# Fitting a helical minibinder to a bacterial methyltransferase domain protein

The most distinctive residue at this site was an asparagine on a target helix, a polar side chain set among isoleucines and a leucine, with a glutamate one turn away. The target was a bacterial methyltransferase small domain-containing protein, and the binder was a 73-residue miniprotein with four helices. Nothing here was measured: all structures and outcomes were computed.

Target sequence: MSKQQSKKAKQLQESNQYKKAQPQNTQKQKNKQKQQKISGEQYFSAEPSSIDERRTLHVTLRDNDVTVQVSNGVFSTSRLDLGTSVLLKHAPKLPELGKFLDIGCGWGPISIALGLESPNAEIFAVDVNERALELTELNAKNAGLKHIHTSLVDDALKENNTLEFNNFDIIWSNPPIRVGKEILHNILLTWIPRLKVGGAAYLVVQKNLGSDSLITWLAENLGESYSVEKYASSKGYRVIEVLKK

Starting binder: SIMEIILKGFVSLAEKAARGEATEDEKAYLRIKAKNMHKQSKKNPKIAERLKELFDKSPEALKAFEKFLKEAQ

Predicted structure:
């Protein structure tokens, strides 16, 4: 029997697990810890539980002084996140034109920075949190940006929208590392392959939350059509560059 | 949840491919994602169970997934 036939039989055996899997994976999720955890993770839910209490911040985004609104339940709530500021300081100069994506836009700091630097680019901003999208739209409008395309992740991933949410020149993200490694990996593999050839992603991740292992994981799982490297390090953060070759 | 959204989006795109409607870019994406989903379902019974539920409702998506997984290996 040839190696090819043995390999094919092994592949068919592995794929059958999807047809027959019956894991006993029932967990009772009942305690006050769940309610406290939701309060700490509300930034990544479609319906934050907290009362919407908006505050005004004055921040510098990449060389632009802007006034923005932030809110309870939208990351971040009281200041420009340090990881985001590291990304904005160190990410390379943007092309004048193109299609740019902000993954997990929050109140919009990355999206606004993208739009102010490249006002003729198409900016796409996705989040699972509906309040986040509302804030991004408000803050972008107040910064004079008229053409930022916001979308819930669920809507962006519908088959009718996959052409629109594809072929990006640039992806910038401070991804939600706190959701756990498995969810983070799925988020990144959902979006990074939507780069066009020659496109690049810049991701900011805390060093002590596994940035080096994430670089290795991305390189292994995206394959040889991509390069994944440390681009910058500052203040306990790594900026990771992913280039689609 | 974020995971549920991602799994549904993947299966929906596999359905598009099963209808012969996927672009070459979407097929390239499906090869990468299928390989990753397969690896994750081997490690996480919750992902395996949820994929099975989604594929039970869409046998043609399962067929497309198996094809892309084979192409990715």
């Amino acid at each position: 029997m040839s190696k090819q036939q043995s390999k094919k039989a092994k592949q068919l055996q592995e794929s059958n697990q999807y047809k027959k899997a019956q894991p006993q994976n029932t967990q009772k999720q009942k305690n006050k810890q769940k309610q406290q955890k939701i309060s700490g993770e509300q930034y990544f839910s479609a319906e934050p539980s907290s009362i919407d209490e908006r505050r005004t911040l004055h921040v510098t985004l990449r060389d632009n002084d802007v006034t923005v609104q932030v809110s309870n339940g939208v990351f971040s709530t009281s200041r420009l996140d340090l990881g985001t500021s590291v990304l904005l300081k160190h990410a390379p100069k943007l092309p004048e034109l193109g299609k740019f994506l902000d993954i997990g836009c929050g109140w919009g700091p990355i999206s606004i920075a993208l739009g102010l630097e490249s006002p003729n680019a198409e900016i796409f901003a996705v989040d699972v949190n509906e309040r986040a999208l509302e804030l991004t739209e408000l803050n972008a409008k107040n910064a004079g940006l008229k053409h930022i395309h916001t979308s819930l992740v669920d809507d962006a991933l519908k088959e009718n929208n996959t052409l629109e949410f594809n072929n990006f020149d640039i992806i910038w993200s401070n991804p939600p590392i706190r959701v756990g490694k498995e969810i983070l990996h799925n988020i990144l593999l959902t979006w990074i392959p939507r780069l066009k050839v020659g496109g690049a992603a810049y991701l900011v991740v805390q060093k002590n939350l596994g940035s080096d292992s994430l670089i290795t994981w991305l390189a292994e799982n995206l394959g040889e059509s991509y390069s994944v490297e440390k681009y910058a390090s500052s203040k306990g953060y790594r900026v990771i560059e992913v280039l689609k070759k | 949840s974020i995971m549920e959204i991602i799994l549904k989006g993947f299966v929906s795109l596999a359905e598009k491919a099963a209808r012969g409607e996927a672009t070459e870019d979407e097929k390239a994406y499906l090869r990468i994602k299928a390989k990753n989903m397969h690896k994750q379902s081997k490690k996480n019974p919750k992902i395996a169970e949820r994929l099975k539920e989604l594929f039970d409702k869409s046998p043609e998506a399962l067929k497309a997934f198996e094809k892309f997984l084979k192409e990715a290996q």

That asparagine was the target's Asn186, which the binder approached with helices 1 and 2. Each trial was built on and compared with the reference, meaning the best design up to that point. Mutations were carried forward only if they improved on it.

## Trial 1: E49M

The binder's Glu49, on helix 3, had no consistent contact with the target. With E49M, the complex was predicted to hold together as before. Methionine found no partner either, so the interface probably never felt the loss of charge.

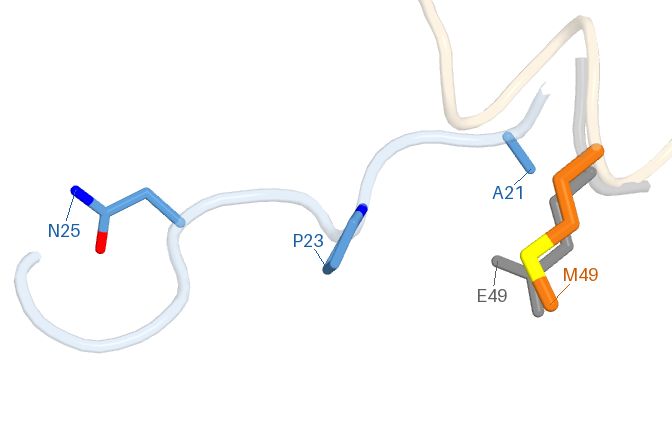
E49M with target Ala21, Pro23 and Asn25, showing the old side chain in gray, the new one in orange and target residues in blue. In every panel, a dashed line is a polar contact in that particular model; some don't hold up in repeat predictions, and the text doesn't count them.

## Trial 2: M3S

Met3, on binder helix 1, lay against the target's Glu182, Ile183 and Asn186. The predicted verdict on M3S was that binding worsened. The variant could not be placed on the target with confidence, plausibly because serine is too short and polar to cover the surface that methionine did.

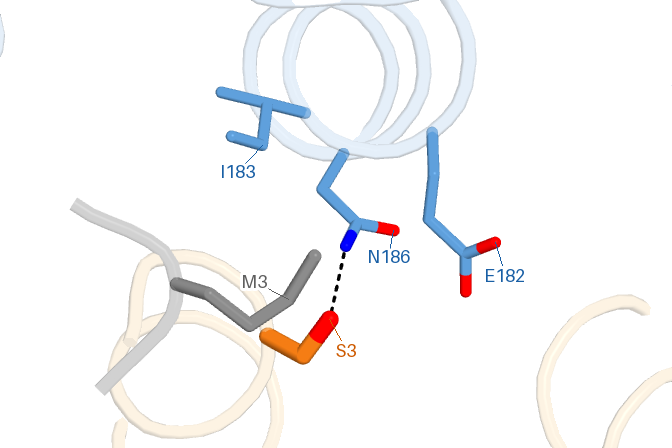
M3S with target Glu182, Ile183 and Asn186.

## Trial 3: S12N

Ser12, on binder helix 1, only grazed the target's Glu159. Under S12N, interaction with the target was expected to be essentially unaffected. Asparagine made no lasting contact, the binder shifted, and its Ile47 came off target Glu182. Apparently neither contact was worth much here.

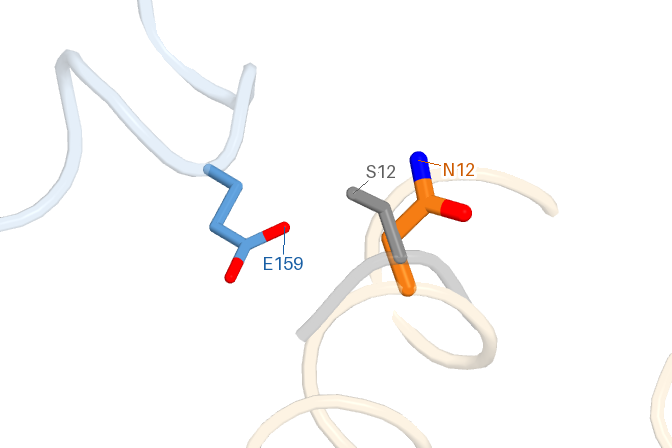
S12N beside target Glu159.

## Trial 4: M37L and K43E

On binder helix 2, Met37 brushed the target's Asn186, while Lys43 had no regular partner. With M37L and K43E together, predicted binding improved relative to the reference, and both were carried forward.

Leu37 still only brushed Asn186, and Glu43 stayed free. The binder's Ile2 lost contact with target Val128, and its Lys33 lost a hydrogen bond to target Thr190. These changes did not explain the gain, and neither mutation could be credited alone.

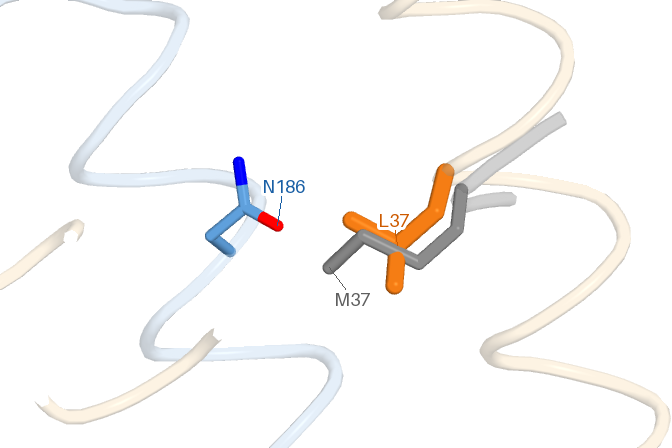
M37L beside target Asn186.

## Trial 5: I2M

Ile2, at the start of binder helix 1, rested on the target's Ile183 and Ile187. The binder bearing I2M was predicted to stick worse than the reference. Methionine kept those contacts and also reached target Val128, so the contacts alone did not account for the loss. One possibility is the cost of holding a longer, more flexible side chain still.

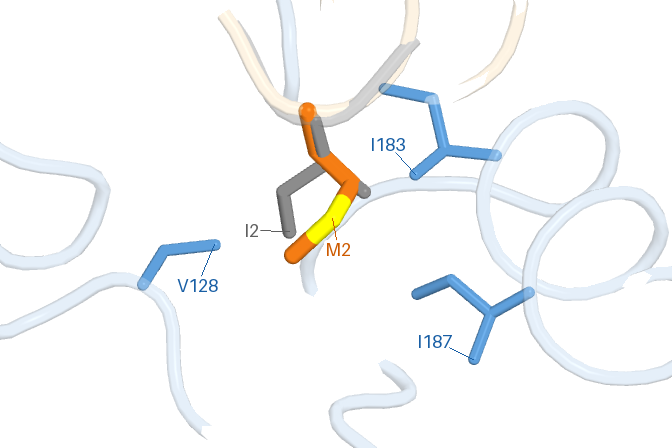
I2M with target Val128, Ile183 and Ile187, the old binder overlaid on the new pose.

## Trial 6: R50T

Arg50, on binder helix 3, had no settled partner on the target. As I read the prediction, R50T was a non-event for binding. Threonine was equally unengaged, which probably explains the tolerance. A shift brought binder Leu51 against target Tyr18 without evident benefit.

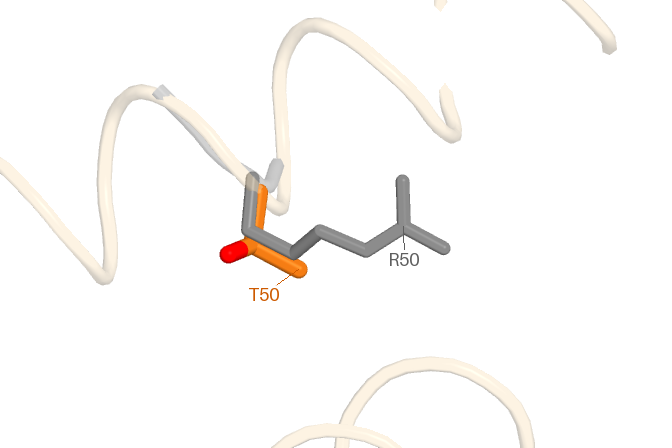
R50T, with the old binder overlaid on the new pose and no target residue near enough to draw.

## Trial 7: L13V

Leu13, on binder helix 1, leaned on the target's Thr162. Owing to L13V, the modelled complex strengthened, and the mutation joined M37L and K43E in the reference.

The shorter valine scarcely reached Thr162. The binder shifted, taking its Ile32 off target Pro193 and bringing its Glu21 near the like-charged target Glu159. Neither change looked helpful, so my guess, that a smaller side chain let the helices settle better, had no direct support from the contacts.

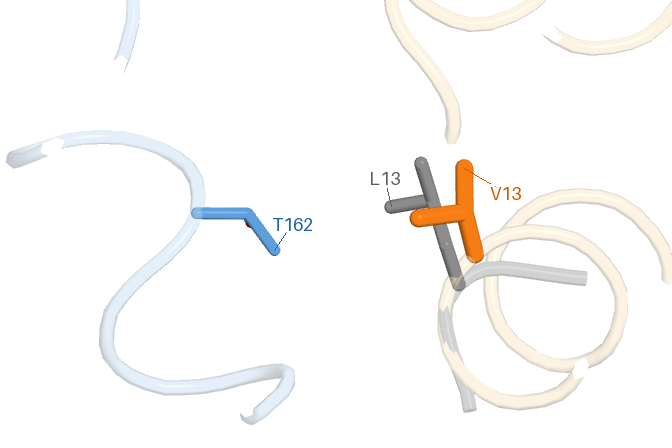
L13V beside target Thr162.

## Trial 8: M3Q

The binder's Met3 still covered target Glu182, Ile183 and Asn186, and M3Q substituted a polar side chain of similar length. The computed verdict was weaker binding.

Glutamine hydrogen-bonded to Asn186 but gave up methionine's packing. As the binder moved, its Ile2 left target Ile183 and met Val153. Taken with the serine result, this suggested that position 3 needed nonpolar surface as well as reach.

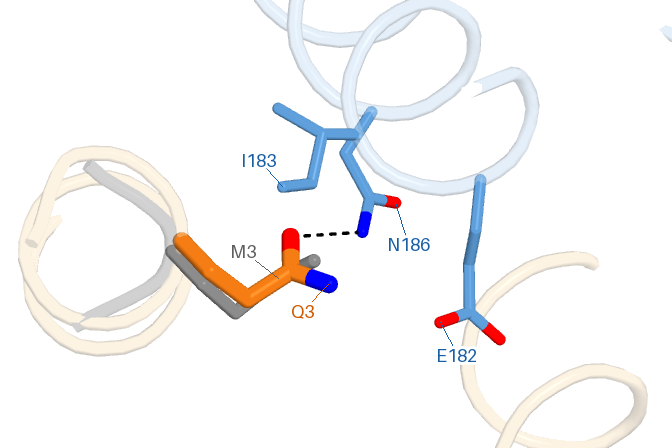
M3Q with target Glu182, Ile183 and Asn186, the old binder overlaid on the new pose.

## Trial 9: I2D

In this reference, binder Ile2 sat against the target's Val128, Ile183 and Ile187. Under I2D, the predicted interaction was about the same.

Aspartate only skimmed Val128 and Ile183. Replacing hydrophobic packing with a charge usually costs something, and the contacts did not show why it was tolerated. Since methionine touched more and fared worse, packing at position 2 seemed a poor guide to the outcome.

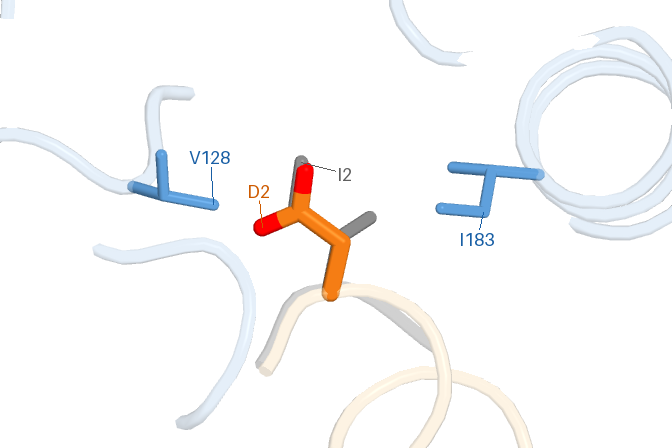
I2D with target Val128 and Ile183, the old binder overlaid on the new pose.

## Trial 10: R19K

Arg19, on binder helix 1, formed a salt bridge with the target's Glu159. With R19K, predicted binding deteriorated relative to the reference.

Lysine kept the charge but lost the bridge, perhaps because it lacks arginine's reach and broad hydrogen-bonding head. In the shifted pose, binder Glu26 also lost its hydrogen bond to target Thr162. New packing by binder Ser41 on target Tyr18, and by binder Pro45 on target Ala21 and Pro23, evidently did not compensate.

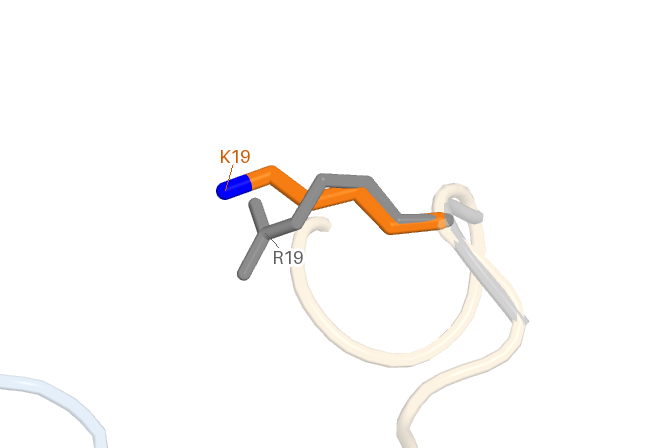
R19K, with the old binder overlaid on the new pose and no target residue within drawing range.

## Trial 11: I5K and K33D

Ile5, on binder helix 1, lay against target Val153 and Asp154. Lys33, on helix 2, hydrogen-bonded to the side chain and backbone of target Asn186 and rested on Leu189. The binder bearing I5K and K33D was predicted to stick far worse than the reference.

It adopted a different pose, with Lys5 against target Asn221 and Asp33 hardly reaching Asn186. Charging a hydrophobic contact or shortening and reversing the charge at position 33 could each have been disruptive, but the trial did not separate them.

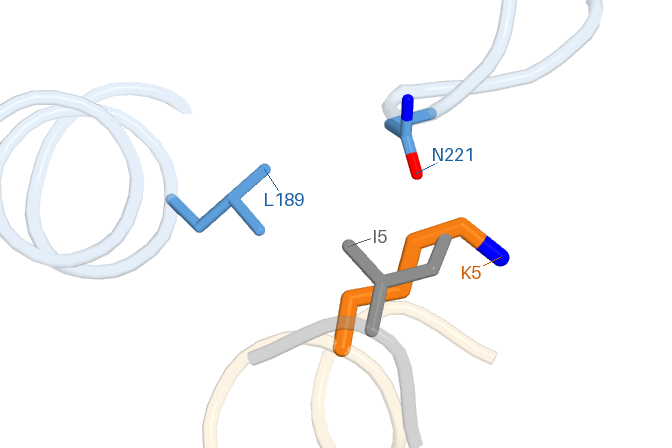
I5K with target Leu189 and Asn221, the old binder overlaid on the new pose.

## Trial 12: M3S

M3S was tried again, now alongside M37L, K43E and L13V, with binder Met3 still lying across target Glu182, Ile183 and Asn186. The way I saw it, this was a large loss for predicted binding. Again no reliable pose emerged, consistent with a continuing need for methionine's long nonpolar side chain.

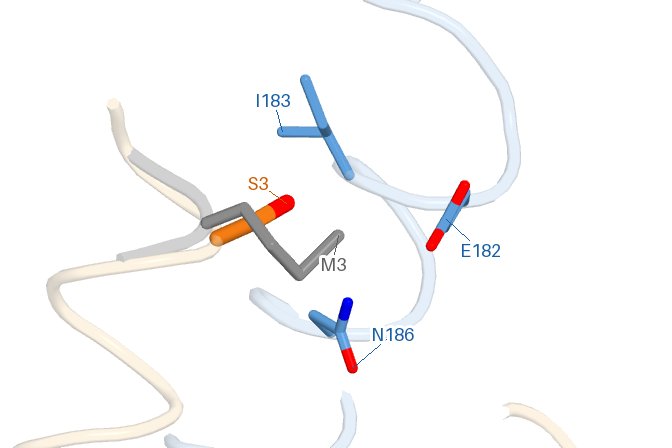
M3S near target Glu182, Ile183 and Asn186.

## Trial 13: Q40L and I47A

Gln40, on binder helix 2, hydrogen-bonded to target Asn186, while Ile47, on helix 3, lightly touched target Glu182. Owing to Q40L and I47A, the modelled complex weakened greatly.

The binder's placement became too uncertain to assign contacts. Leucine cannot make glutamine's side-chain hydrogen bond, and alanine may have removed support between the binder's helices, so either could have been responsible.

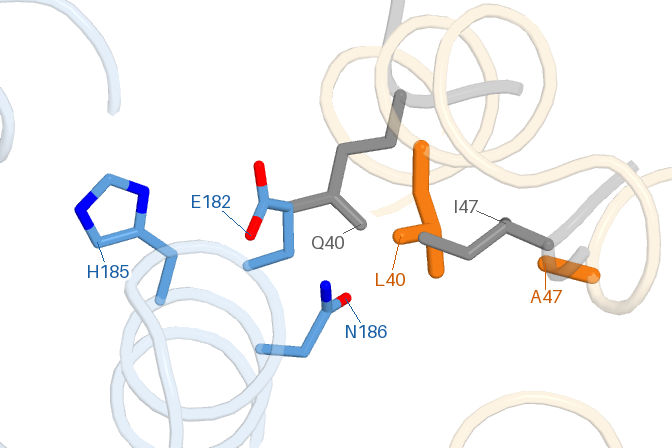
Q40L and I47A with target Glu182, His185 and Asn186.

## Trial 14: K16I and I32V

Lys16, on binder helix 1, hydrogen-bonded to target Thr162, and Ile32, on helix 2, pressed against target Leu189. The predicted verdict on K16I with I32V was much worse binding.

No trustworthy pose was found. The pair removed a hydrogen-bond donor and trimmed a hydrophobic side chain, and either or both may have mattered.

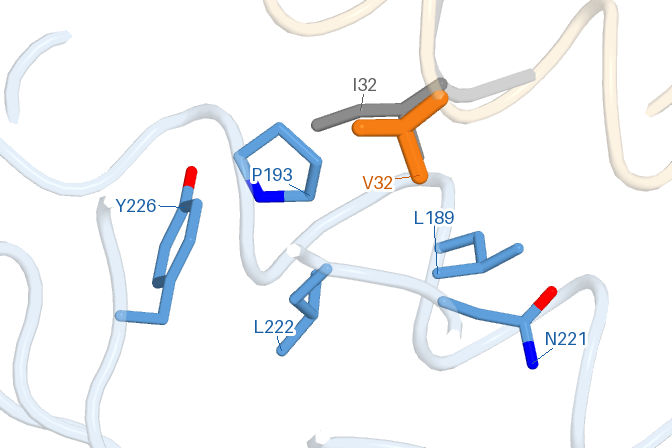
I32V with target Leu189, Pro193, Asn221, Leu222 and Tyr226.

## Trial 15: K33M

The binder's Lys33, on helix 2, lay along target Leu189 and hydrogen-bonded to Asn186 and its backbone. Under K33M, interaction with the target was predicted to be strongly favoured, and this variant became the reference.

Methionine nestled against Asn186 and Leu189. The pose shifted, and binder Asn36 gained a hydrogen bond to Asn186, as did binder Gln40 to the backbone of target Glu182. Meanwhile, binder Ser12 and Glu26 lost hydrogen bonds to the target's Glu159 backbone and Thr162 respectively, and binder Tyr29 came off target Thr190. Methionine probably offered lysine's reach without the cost of stripping water from a charge, while neutral neighbours supplied the hydrogen bonds.

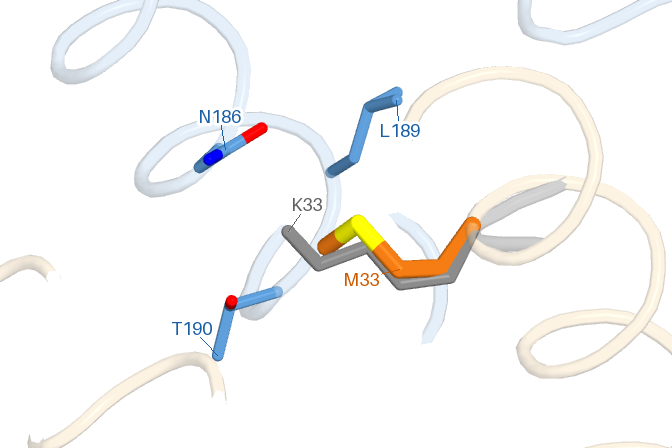
K33M with target Asn186, Leu189 and Thr190, the old binder overlaid on the new pose.

## Trial 16: H38Y

His38, on binder helix 2, lay against the target's Tyr18 and hydrogen-bonded to it. With H38Y, predicted binding stayed about level with the reference, so the mutation was not kept. The binder shifted and Tyr38 made no persistent contact, suggesting that the histidine's interaction was dispensable.

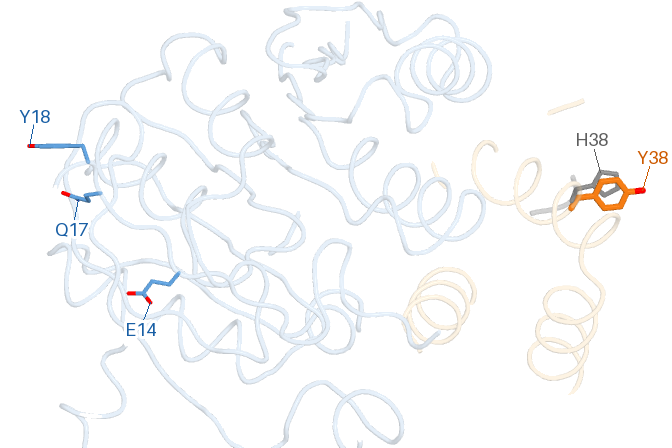
H38Y with target Glu14, Gln17 and Tyr18.

## What this target wants from a binder

The best design came from trial 15 and carried L13V, K33M, M37L and K43E. It was predicted to bind far better than the start, with a confidently modelled interface.

Final binder: SIMEIILKGFVSVAEKAARGEATEDEKAYLRIMAKNLHKQSKENPKIAERLKELFDKSPEALKAFEKFLKEAQ

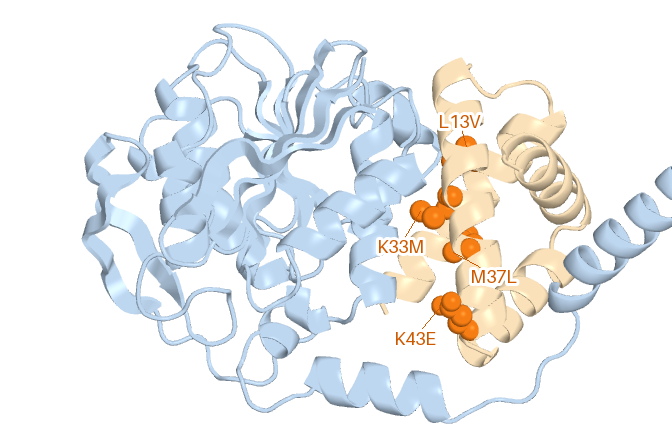
The final complex, with the target in pale blue, the binder in pale orange and side chains that differ from the start as orange spheres.

The predictions favoured long, uncharged, hydrophobic side chains around the target's Asn186, with binder Met3 on target Glu182 and Ile183, and binder Met33 on Asn186 and Leu189. Neutral amides at binder positions 36 and 40 supplied hydrogen bonds to Asn186. Elsewhere on the binder, the predictions preferred arginine at 19 to bridge to target Glu159, valine over leucine at 13, and Leu37 with Glu43 as a pair.

They disfavoured serine or glutamine at binder position 3, methionine at 2 and lysine at 19. I would also avoid I5K with K33D, Q40L with I47A, and K16I with I32V, although those large predicted losses applied only to the pairs. Binder positions 12, 38, 49 and 50 tolerated the substitutions tried, as did position 2 with aspartate, but none offered a predicted gain.